Client: What surface does this antibody Fv cover on its target, a bacterial DUF1330 domain-containing protein?

Target: MSAYIIADTHITNPQIYDEYKRQVAPLIAKFGGRFLVRGGHHELLEGSLPVQRLVVIEFPSMQVLKDWYHSPEYAPLLAMRQPAATDHLIAVEGC

Starting Fv: VH: EVKLQESGPGLVAPSQSLSITCTVSGFSDTYSSDNWVRQPPGKGLEWLGMIFESGTTFYNSALKSRLSISKDNSKSQVFLKMNSLQTDDTARYYCARMEYDGEVSYFAYWGQGTSVTVSS VL: DIELTQSPASLAVSLGQRATISCRASKSLSFFGITLLFWYQQKPGQPPKLLIYLASKRASGVPDRFWGSGSGTDFTLNIHPVEEEDAATYYCQHNLYTPYTFGAGTKLEIK

Modelled complex:
Amino acid sequence: MSAYIIADTHITNPQIYDEYKRQVAPLIAKFGGRFLVRGGHHELLEGSLPVQRLVVIEFPSMQVLKDWYHSPEYAPLLAMRQPAATDHLIAVEGC
Amino acid sequence: EVKLQESGPGLVAPSQSLSITCTVSGFSDTYSSDNWVRQPPGKGLEWLGMIFESGTTFYNSALKSRLSISKDNSKSQVFLKMNSLQTDDTARYYCARMEYDGEVSYFAYWGQGTSVTVSS
Amino acid sequence: DIELTQSPASLAVSLGQRATISCRASKSLSFFGITLLFWYQQKPGQPPKLLIYLASKRASGVPDRFWGSGSGTDFTLNIHPVEEEDAATYYCQHNLYTPYTFGAGTKLEIK
């Protein structure tokens, strides 16, 4: 059962965030993850949802997603991302 | 607290396979991964590979073709299998638990290791 | 793979004096305020034990006479004053990416 990172990212330091994007992609792939949405165009169809940059990443399972997020190799990338953006992330199980 | 204990065959003939079991007891509520590290007599430490909670594995690239790491969560056991042993695989084999402290991961717990001698 | 080069391979130090152990990495281990370099102590017949994490932070229960420093590619472990119980082999180690390599070790002996 696949699992998903769904994130809304408000970039505050584009130069550092661009470096994060470059470095995190191989690590996500190493854990079998793949980007389904990576800052693609979005349109509000109804209601209020103040997103800026939407990211969706698919992983083989919730446990694999957690292995990546808590991995030793992700820790420095998290330290790079946090001062460069305001992020809201959730992990959600698929069907 | 967490305790790790390795058990293995002691003596193995060249070209045969090694199987070592790490039994984990105790509890920690931190995220962890289990690792295998070996130490030839009088020499330094060599990281062999790791297994995450999901069963995802990564290996030392120099040894990857000969290594397999697996786990049985119902028995709290982690397994190392190594094929095609040669005399230079003689070493003390450790299991080590890497724990995340909220900032970084490091080898927080080590077993006492089990000695493996490869000779005819 | 990241190589960690330790020097010296061994040293003998009188009680009360300073021991200085170097570790050089083939690639920078410092990254946005985090330095992924660790020091382990291994006494004969025992498994390794964490001494220093993140290059300079002491693990729980480690006395102040142990301290680490360095960034980028050059690191040191200092022991001052050296005590009898410090006779051991010391290893540097990194967690930047797999394989999580160790230095070859530095054996400390008490004169």
């Amino acid at each position: 059962m696949s699992a998903y990172i769904i994130a809304d990212t408000h970039i505050t330091n584009p130069q550092i965030y661009d470096e994060y994007k470059r470095q995190v992609a191989p690590l996500i792939a190493k854990f079998g993850g793949r980007f389904l949405v990576r800052g693609g165009h979005h349109e509000l169809l109804e209601g209020s949802l103040p997103v800026q940059r939407l990211v969706v990443i698919e992983f083989p399972s919730m446990q694999v997603l957690k292995d990546w997020y808590h991995s030793p190799e992700y820790a420095p990338l998290l330290a790079m991302r946090q001062p460069a953006a305001t992020d809201h992330l959730i992990a959600v199980e698929g069907c | 607290e967490v305790k790790l204990q390795e058990s293995g065959p002691g003596l193995v003939a060249p070209s045969q396979s090694l199987s070592i079991t790490c039994t984990v007891s105790g509890f920690s509520d931190t995220y962890s991964s289990d690792n295998w590290v070996r130490q030839p007599p009088g020499k330094g430490l060599e990281w062999l590979g790791m297994i995450f909670e999901s069963g995802t594995t990564f290996y030392n690239s120099a040894l990857k073709s000969r290594l397999s790491i697996s786990k049985d969560n119902s028995k709290s056991q982690v397994f190392l299998k190594m094929n095609s042993l040669q005399t230079d695989d003689t070493a003390r084999y450790y299991c080590a638990r890497m724990e995340y402290d909220g900032e970084v991961s490091y080898f927080a717990y080590w077993g006492q290791g089990t000695s493996v001698t490869v000779s005819s | 793979d990241i190589e960690l080069t330790q020097s010296p391979a061994s040293l003998a130090v009188s009680l009360g004096q300073r021991a200085t152990i170097s570790c050089r990495a083939s690639k920078s281990l410092s990254f946005f305020g985090i330095t992924l370099l660790f020091w382990y102590q291994q006494k004969p017949g025992q498994p390794p034990k964490l001494l220093i994490y993140l290059a300079s932070k002491r693990a729980s229960g480690v006395p102040d006479r142990f301290w680490g420093s360095g960034s980028g590619t050059d690191f040191t472990l200092n022991i001052h004053p050296v005590e009898e119980e410090d006779a051991a082999t010391y290893y540097c180690q990194h967690n930047l990416y797999t394989p999580y390599t160790f230095g070859a070790g530095t054996k400390l002996e008490i004169k």

Consultant: It covers a mostly helical face, with the heavy chain around F31 and Q63 to P72, and the light chain continuing toward M80 and I16. Binder residues carry H: or L: for heavy or light chain, target residues have no prefix, and numbering is sequential along each chain. All structures and outcomes here are predicted, not measured.

Client: Calling the best design so far the parent, what does L:Y100K do as a first step?

Consultant: Predicted binding is far weaker. The CDR-L3 tyrosine rests against P72, and with lysine the complex cannot be placed reliably. A flexible, charged chain is probably a poor replacement for a flat ring against proline.

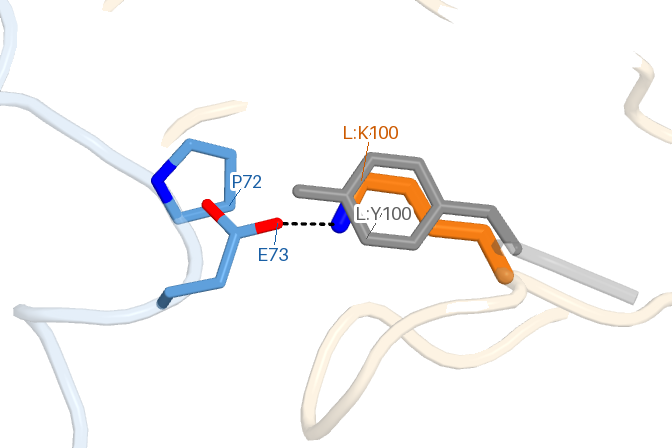
L:Y100K beside P72 and E73, with the old side chain gray, the new one orange and target residues blue. Only one of the repeated predictions is pictured each time, with dashes for its possible hydrogen bonds; the text counts only contacts that most of the models share.

Client: What about H:T56I/L:F31S?

Consultant: The pair scores far above the parent and replaces it. In CDR-H2, threonine only grazes F31, V64 and D67, whereas isoleucine settles against F31 and V64, plausibly a better hydrophobic match. In CDR-L1, serine gives up the phenylalanine's packing with Q23, P76, L77 and M80. Neither substitution can be credited alone.

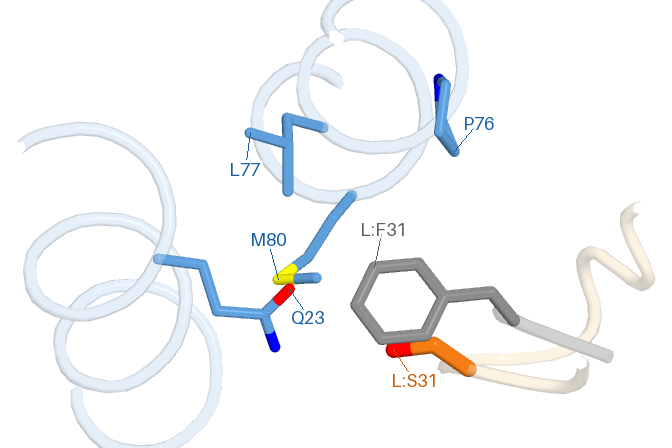
L:F31S with Q23, P76, L77 and M80.

Client: And H:F52M?

Consultant: It is expected to hurt badly. This CDR-H2 ring lies among F31, D67, S71 and P72, and methionine yields no dependable binding arrangement. Being hydrophobic is apparently not enough here.

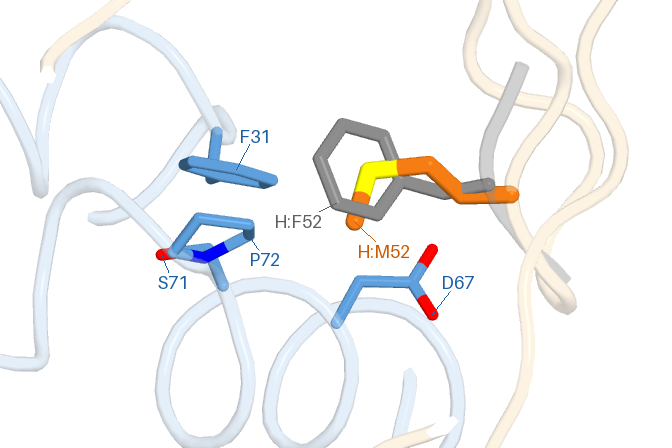
H:F52M among F31, D67, S71 and P72.

Client: How does H:Y31N/H:S54P fare?

Consultant: Predicted affinity decreases sharply. In the parent, H:Y31 of CDR-H1 leans on K66 and H70, while H:S54 of CDR-H2 touches Q63 and V64 and hydrogen-bonds to D67 through backbone and side chain. The variant's placement is uncertain. Proline lacks both the amide hydrogen and the hydroxyl, which may explain this, though losing the tyrosine could matter too.

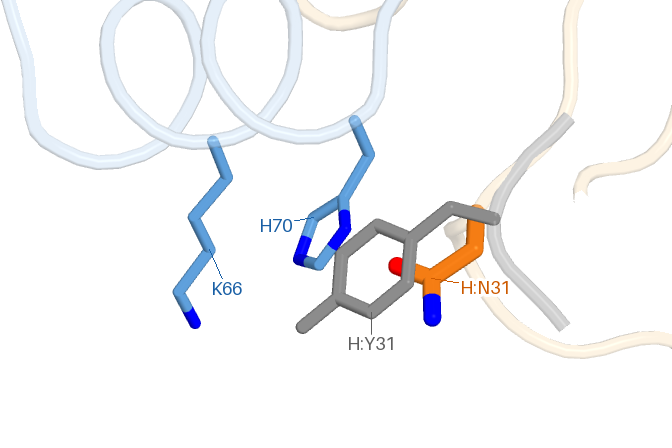
H:Y31N laid onto the parent's pose, near K66 and H70.

Client: What happens with H:F52L?

Consultant: It scores far below the parent. As with methionine, no trustworthy arrangement replaces the ring's contacts with F31, D67, S71 and P72. Together, these results suggest that the site needs a broad aromatic face, and H:F52 stays.

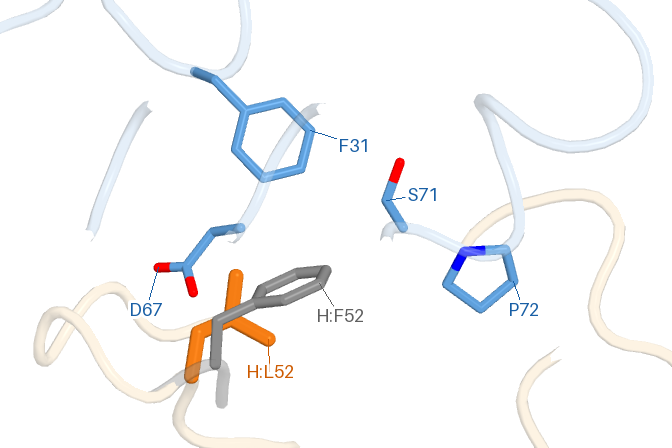
H:F52L with F31, D67, S71 and P72.

Client: And H:M98F, in CDR-H3?

Consultant: Predicted affinity is essentially unchanged, so methionine stays. Either side chain lies against P72, and the ring finds no additional partner.

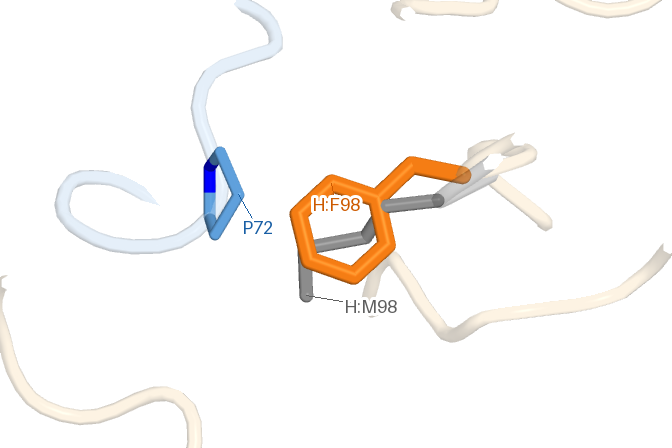
H:M98F next to P72.

Client: What comes of H:E103I/L:F32Y?

Consultant: Predicted binding is stronger, and both substitutions carry forward. The CDR-L1 tyrosine keeps the contacts with I16 and M80 and adds A79. Position H:103 in CDR-H3 only brushes A75 either way. Wider packing or removal of a negative charge could be responsible, and this step does not separate them.

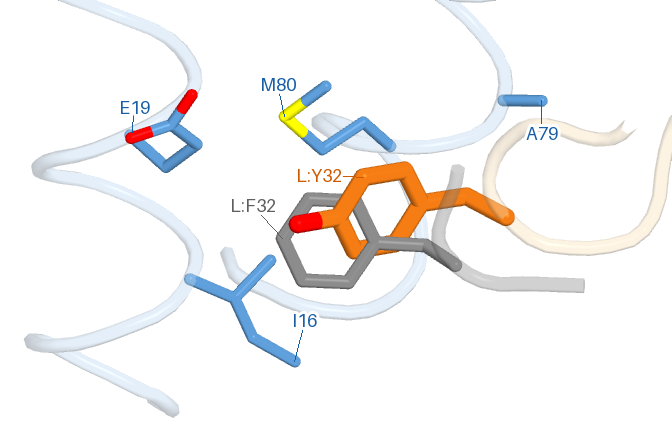
L:F32Y with I16, E19, A79 and M80.

Client: How about H:Y100R/L:Y32F?

Consultant: It scores about level with the parent and is not kept. The CDR-H3 arginine still lies against H70 and adds a hydrogen bond to its backbone. However, L:F32 retains only M80, losing I16 and A79, and H:Y31 loses its hydrogen bond and packing with D67. Gains and losses may cancel.

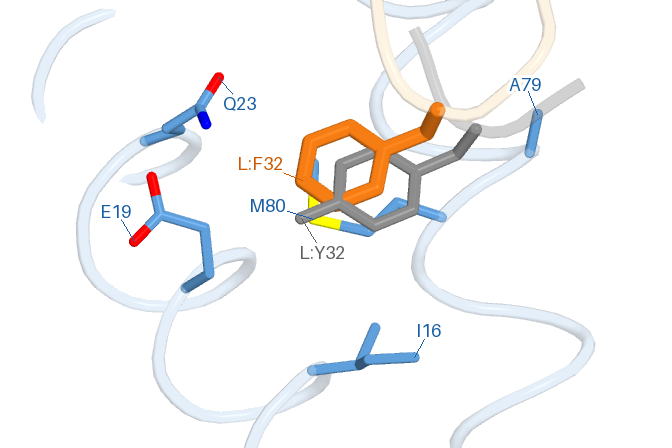
L:Y32F near I16, E19, Q23, A79 and M80.

Client: What does H:E53M do?

Consultant: Predicted binding hardly changes, and the parent stands. Both side chains meet Q63 from CDR-H2, so the charge seems dispensable. Elsewhere, H:F58 and L:T98 gain contacts with E73, while H:Y31 lets go of D67 and H70.

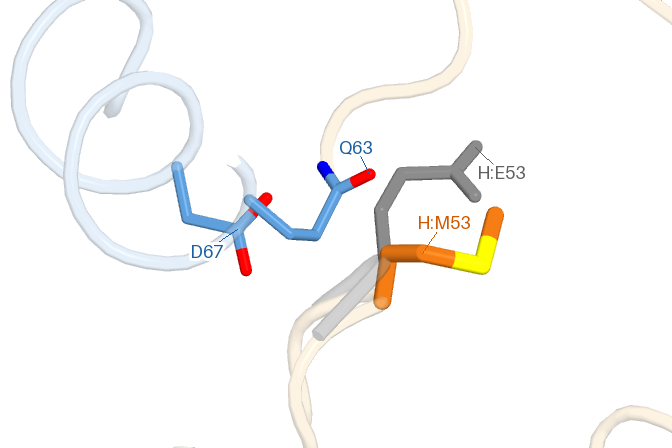
H:E53M beside Q63 and D67.

Client: And H:Y100H?

Consultant: Predicted affinity increases, making this the parent. Histidine sits against H70 as tyrosine does, and L:T98 loses its hydrogen bond to K30. The smaller ring may fit more comfortably, but the contacts do not explain the gain.

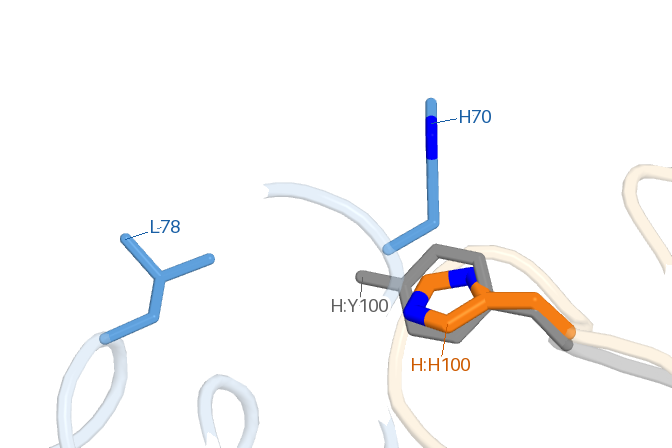
H:Y100H with H70 and L78.

Client: Where does H:S54Y land?

Consultant: Far below the parent, with no reliable pose. Serine fits against Q63 and V64 while hydrogen-bonding to D67. Tyrosine is probably too bulky to preserve that geometry, and a need for serine's fit would also be consistent with the proline-containing variant.

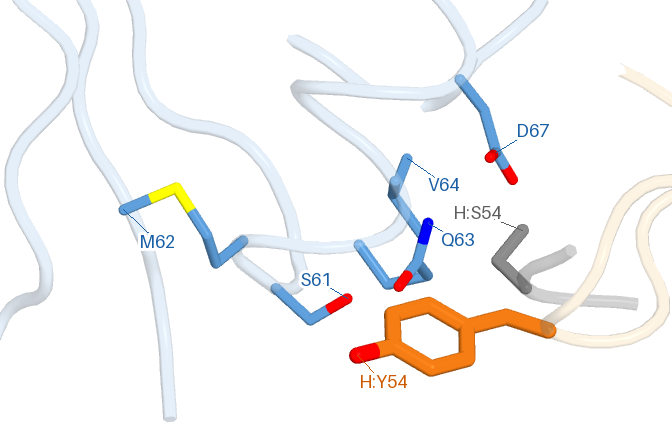
H:S54Y laid onto the parent's pose, near Q63, V64 and D67.

Client: What about L:L36F?

Consultant: It is expected to help, and it joins the parent. Leucine in this CDR-L1 position reaches P76, while phenylalanine spans A75 and P76, plausibly covering more of the nonpolar helix surface. Elsewhere, the H:T57 backbone bonds to K30, H:F58 reaches L27, H:Y31 trades D67 for K66, and H:M50 eases away from P72, so the benefit may not be purely local.

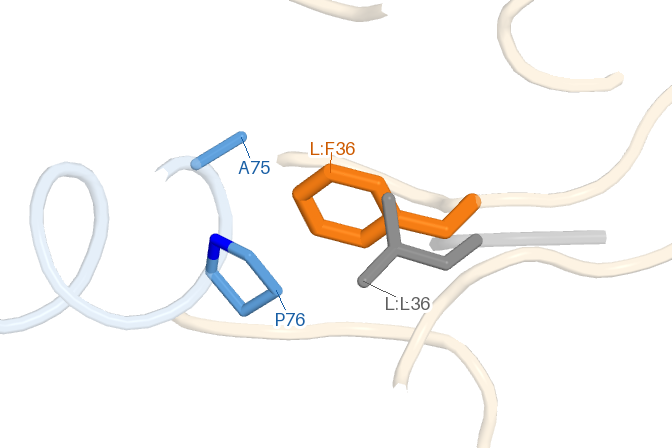
L:L36F against A75 and P76.

Client: And L:Y32R?

Consultant: Predicted affinity is lower, so tyrosine stays. Both residues touch I16, A79, M80 and P83, so the contacts alone give no reason. Those partners are all nonpolar, however, and probably suit a neutral ring better than a charge.

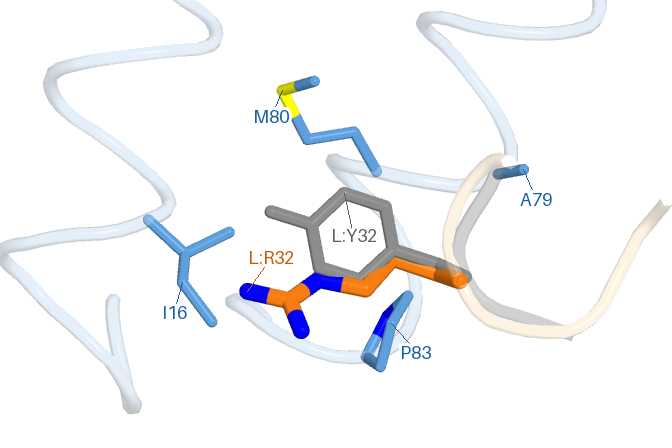
L:Y32R among I16, A79, M80 and P83.

Client: How does H:M50P/L:Y32W compare?

Consultant: Predicted binding is weaker, and the pair is set aside. Tryptophan holds I16, A79 and M80 but misses P83. Proline loses methionine's faint contact with P72 and E73 and might distort CDR-H2. H:T57 parts from K30, and H:F58 from L27 and E73, although H:Y31 regains D67 and L:N95 meets P72. Either substitution could be responsible.

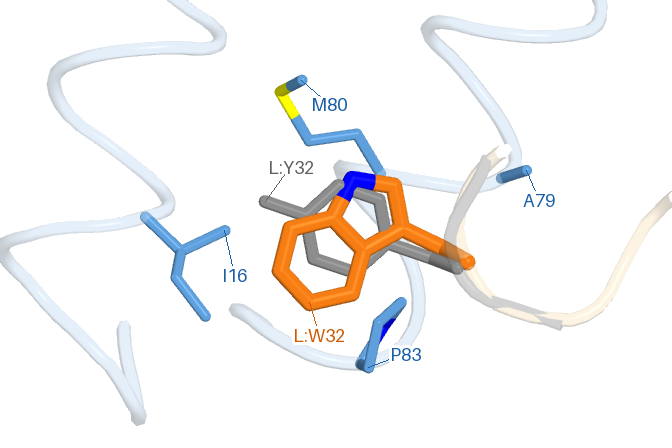
L:Y32W with I16, A79, M80 and P83.

Client: What does H:S105G do?

Consultant: Predicted affinity decreases steeply. This CDR-H3 serine rests on P72, whereas glycine makes no lasting contact. H:M98 also leaves P72, H:T57 loses K30 and H:F58 loses L27, despite new contacts from H:Y31 to D67 and H:I103 to A75. Glycine may loosen the loop that cups P72.

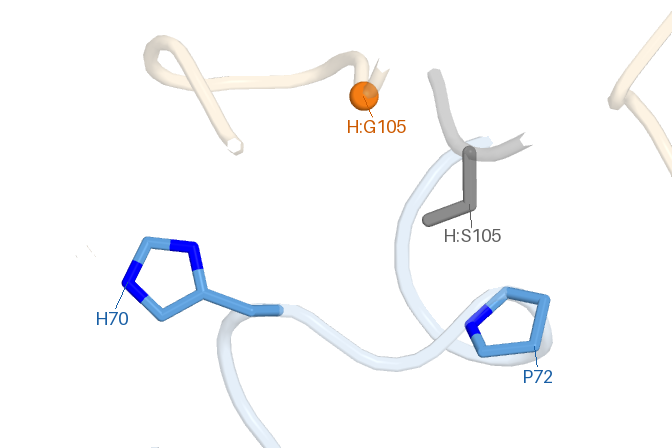
H:S105G near H70 and P72.

Client: Which design comes out best overall?

Consultant: The one carrying H:T56I/H:Y100H/H:E103I/L:F31S/L:F32Y/L:L36F. It scores far above the start, and its interface is predicted with confidence.

Final Fv: VH: EVKLQESGPGLVAPSQSLSITCTVSGFSDTYSSDNWVRQPPGKGLEWLGMIFESGITFYNSALKSRLSISKDNSKSQVFLKMNSLQTDDTARYYCARMEHDGIVSYFAYWGQGTSVTVSS VL: DIELTQSPASLAVSLGQRATISCRASKSLSSYGITFLFWYQQKPGQPPKLLIYLASKRASGVPDRFWGSGSGTDFTLNIHPVEEEDAATYYCQHNLYTPYTFGAGTKLEIK

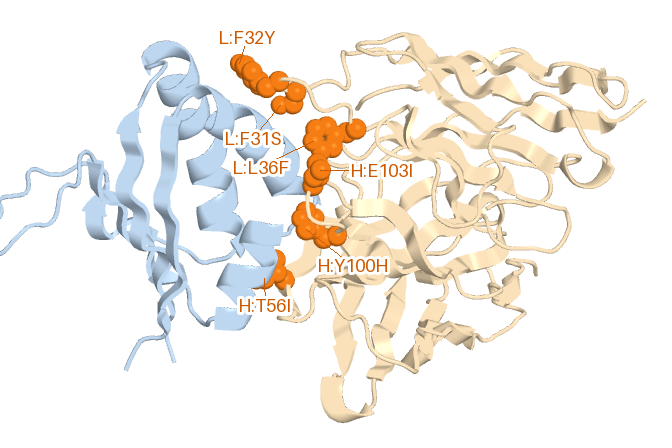
The final complex, with the target pale blue, the binder pale orange and side chains that differ from the start as orange spheres.

Client: So what does this target want from a binder?

Consultant: The predictions favor enclosing P72 with aromatic rings at H:52 and L:100 and a serine at H:105, alongside a serine at H:54 that hydrogen-bonds to D67. Around that core, they prefer histidine at H:100 against H70, phenylalanine at L:36 over A75 and P76, and tyrosine at L:32 on the nonpolar patch around M80. Isoleucines at H:56 and H:103 and serine at L:31 are supported only as members of pairs, while H:53 tolerates methionine and H:98 phenylalanine. The predictions argue against lysine at L:100, arginine at L:32, methionine or leucine at H:52, bulk at H:54 and glycine at H:105. Prolines at H:50 and H:54 are suspect too, though neither appears alone.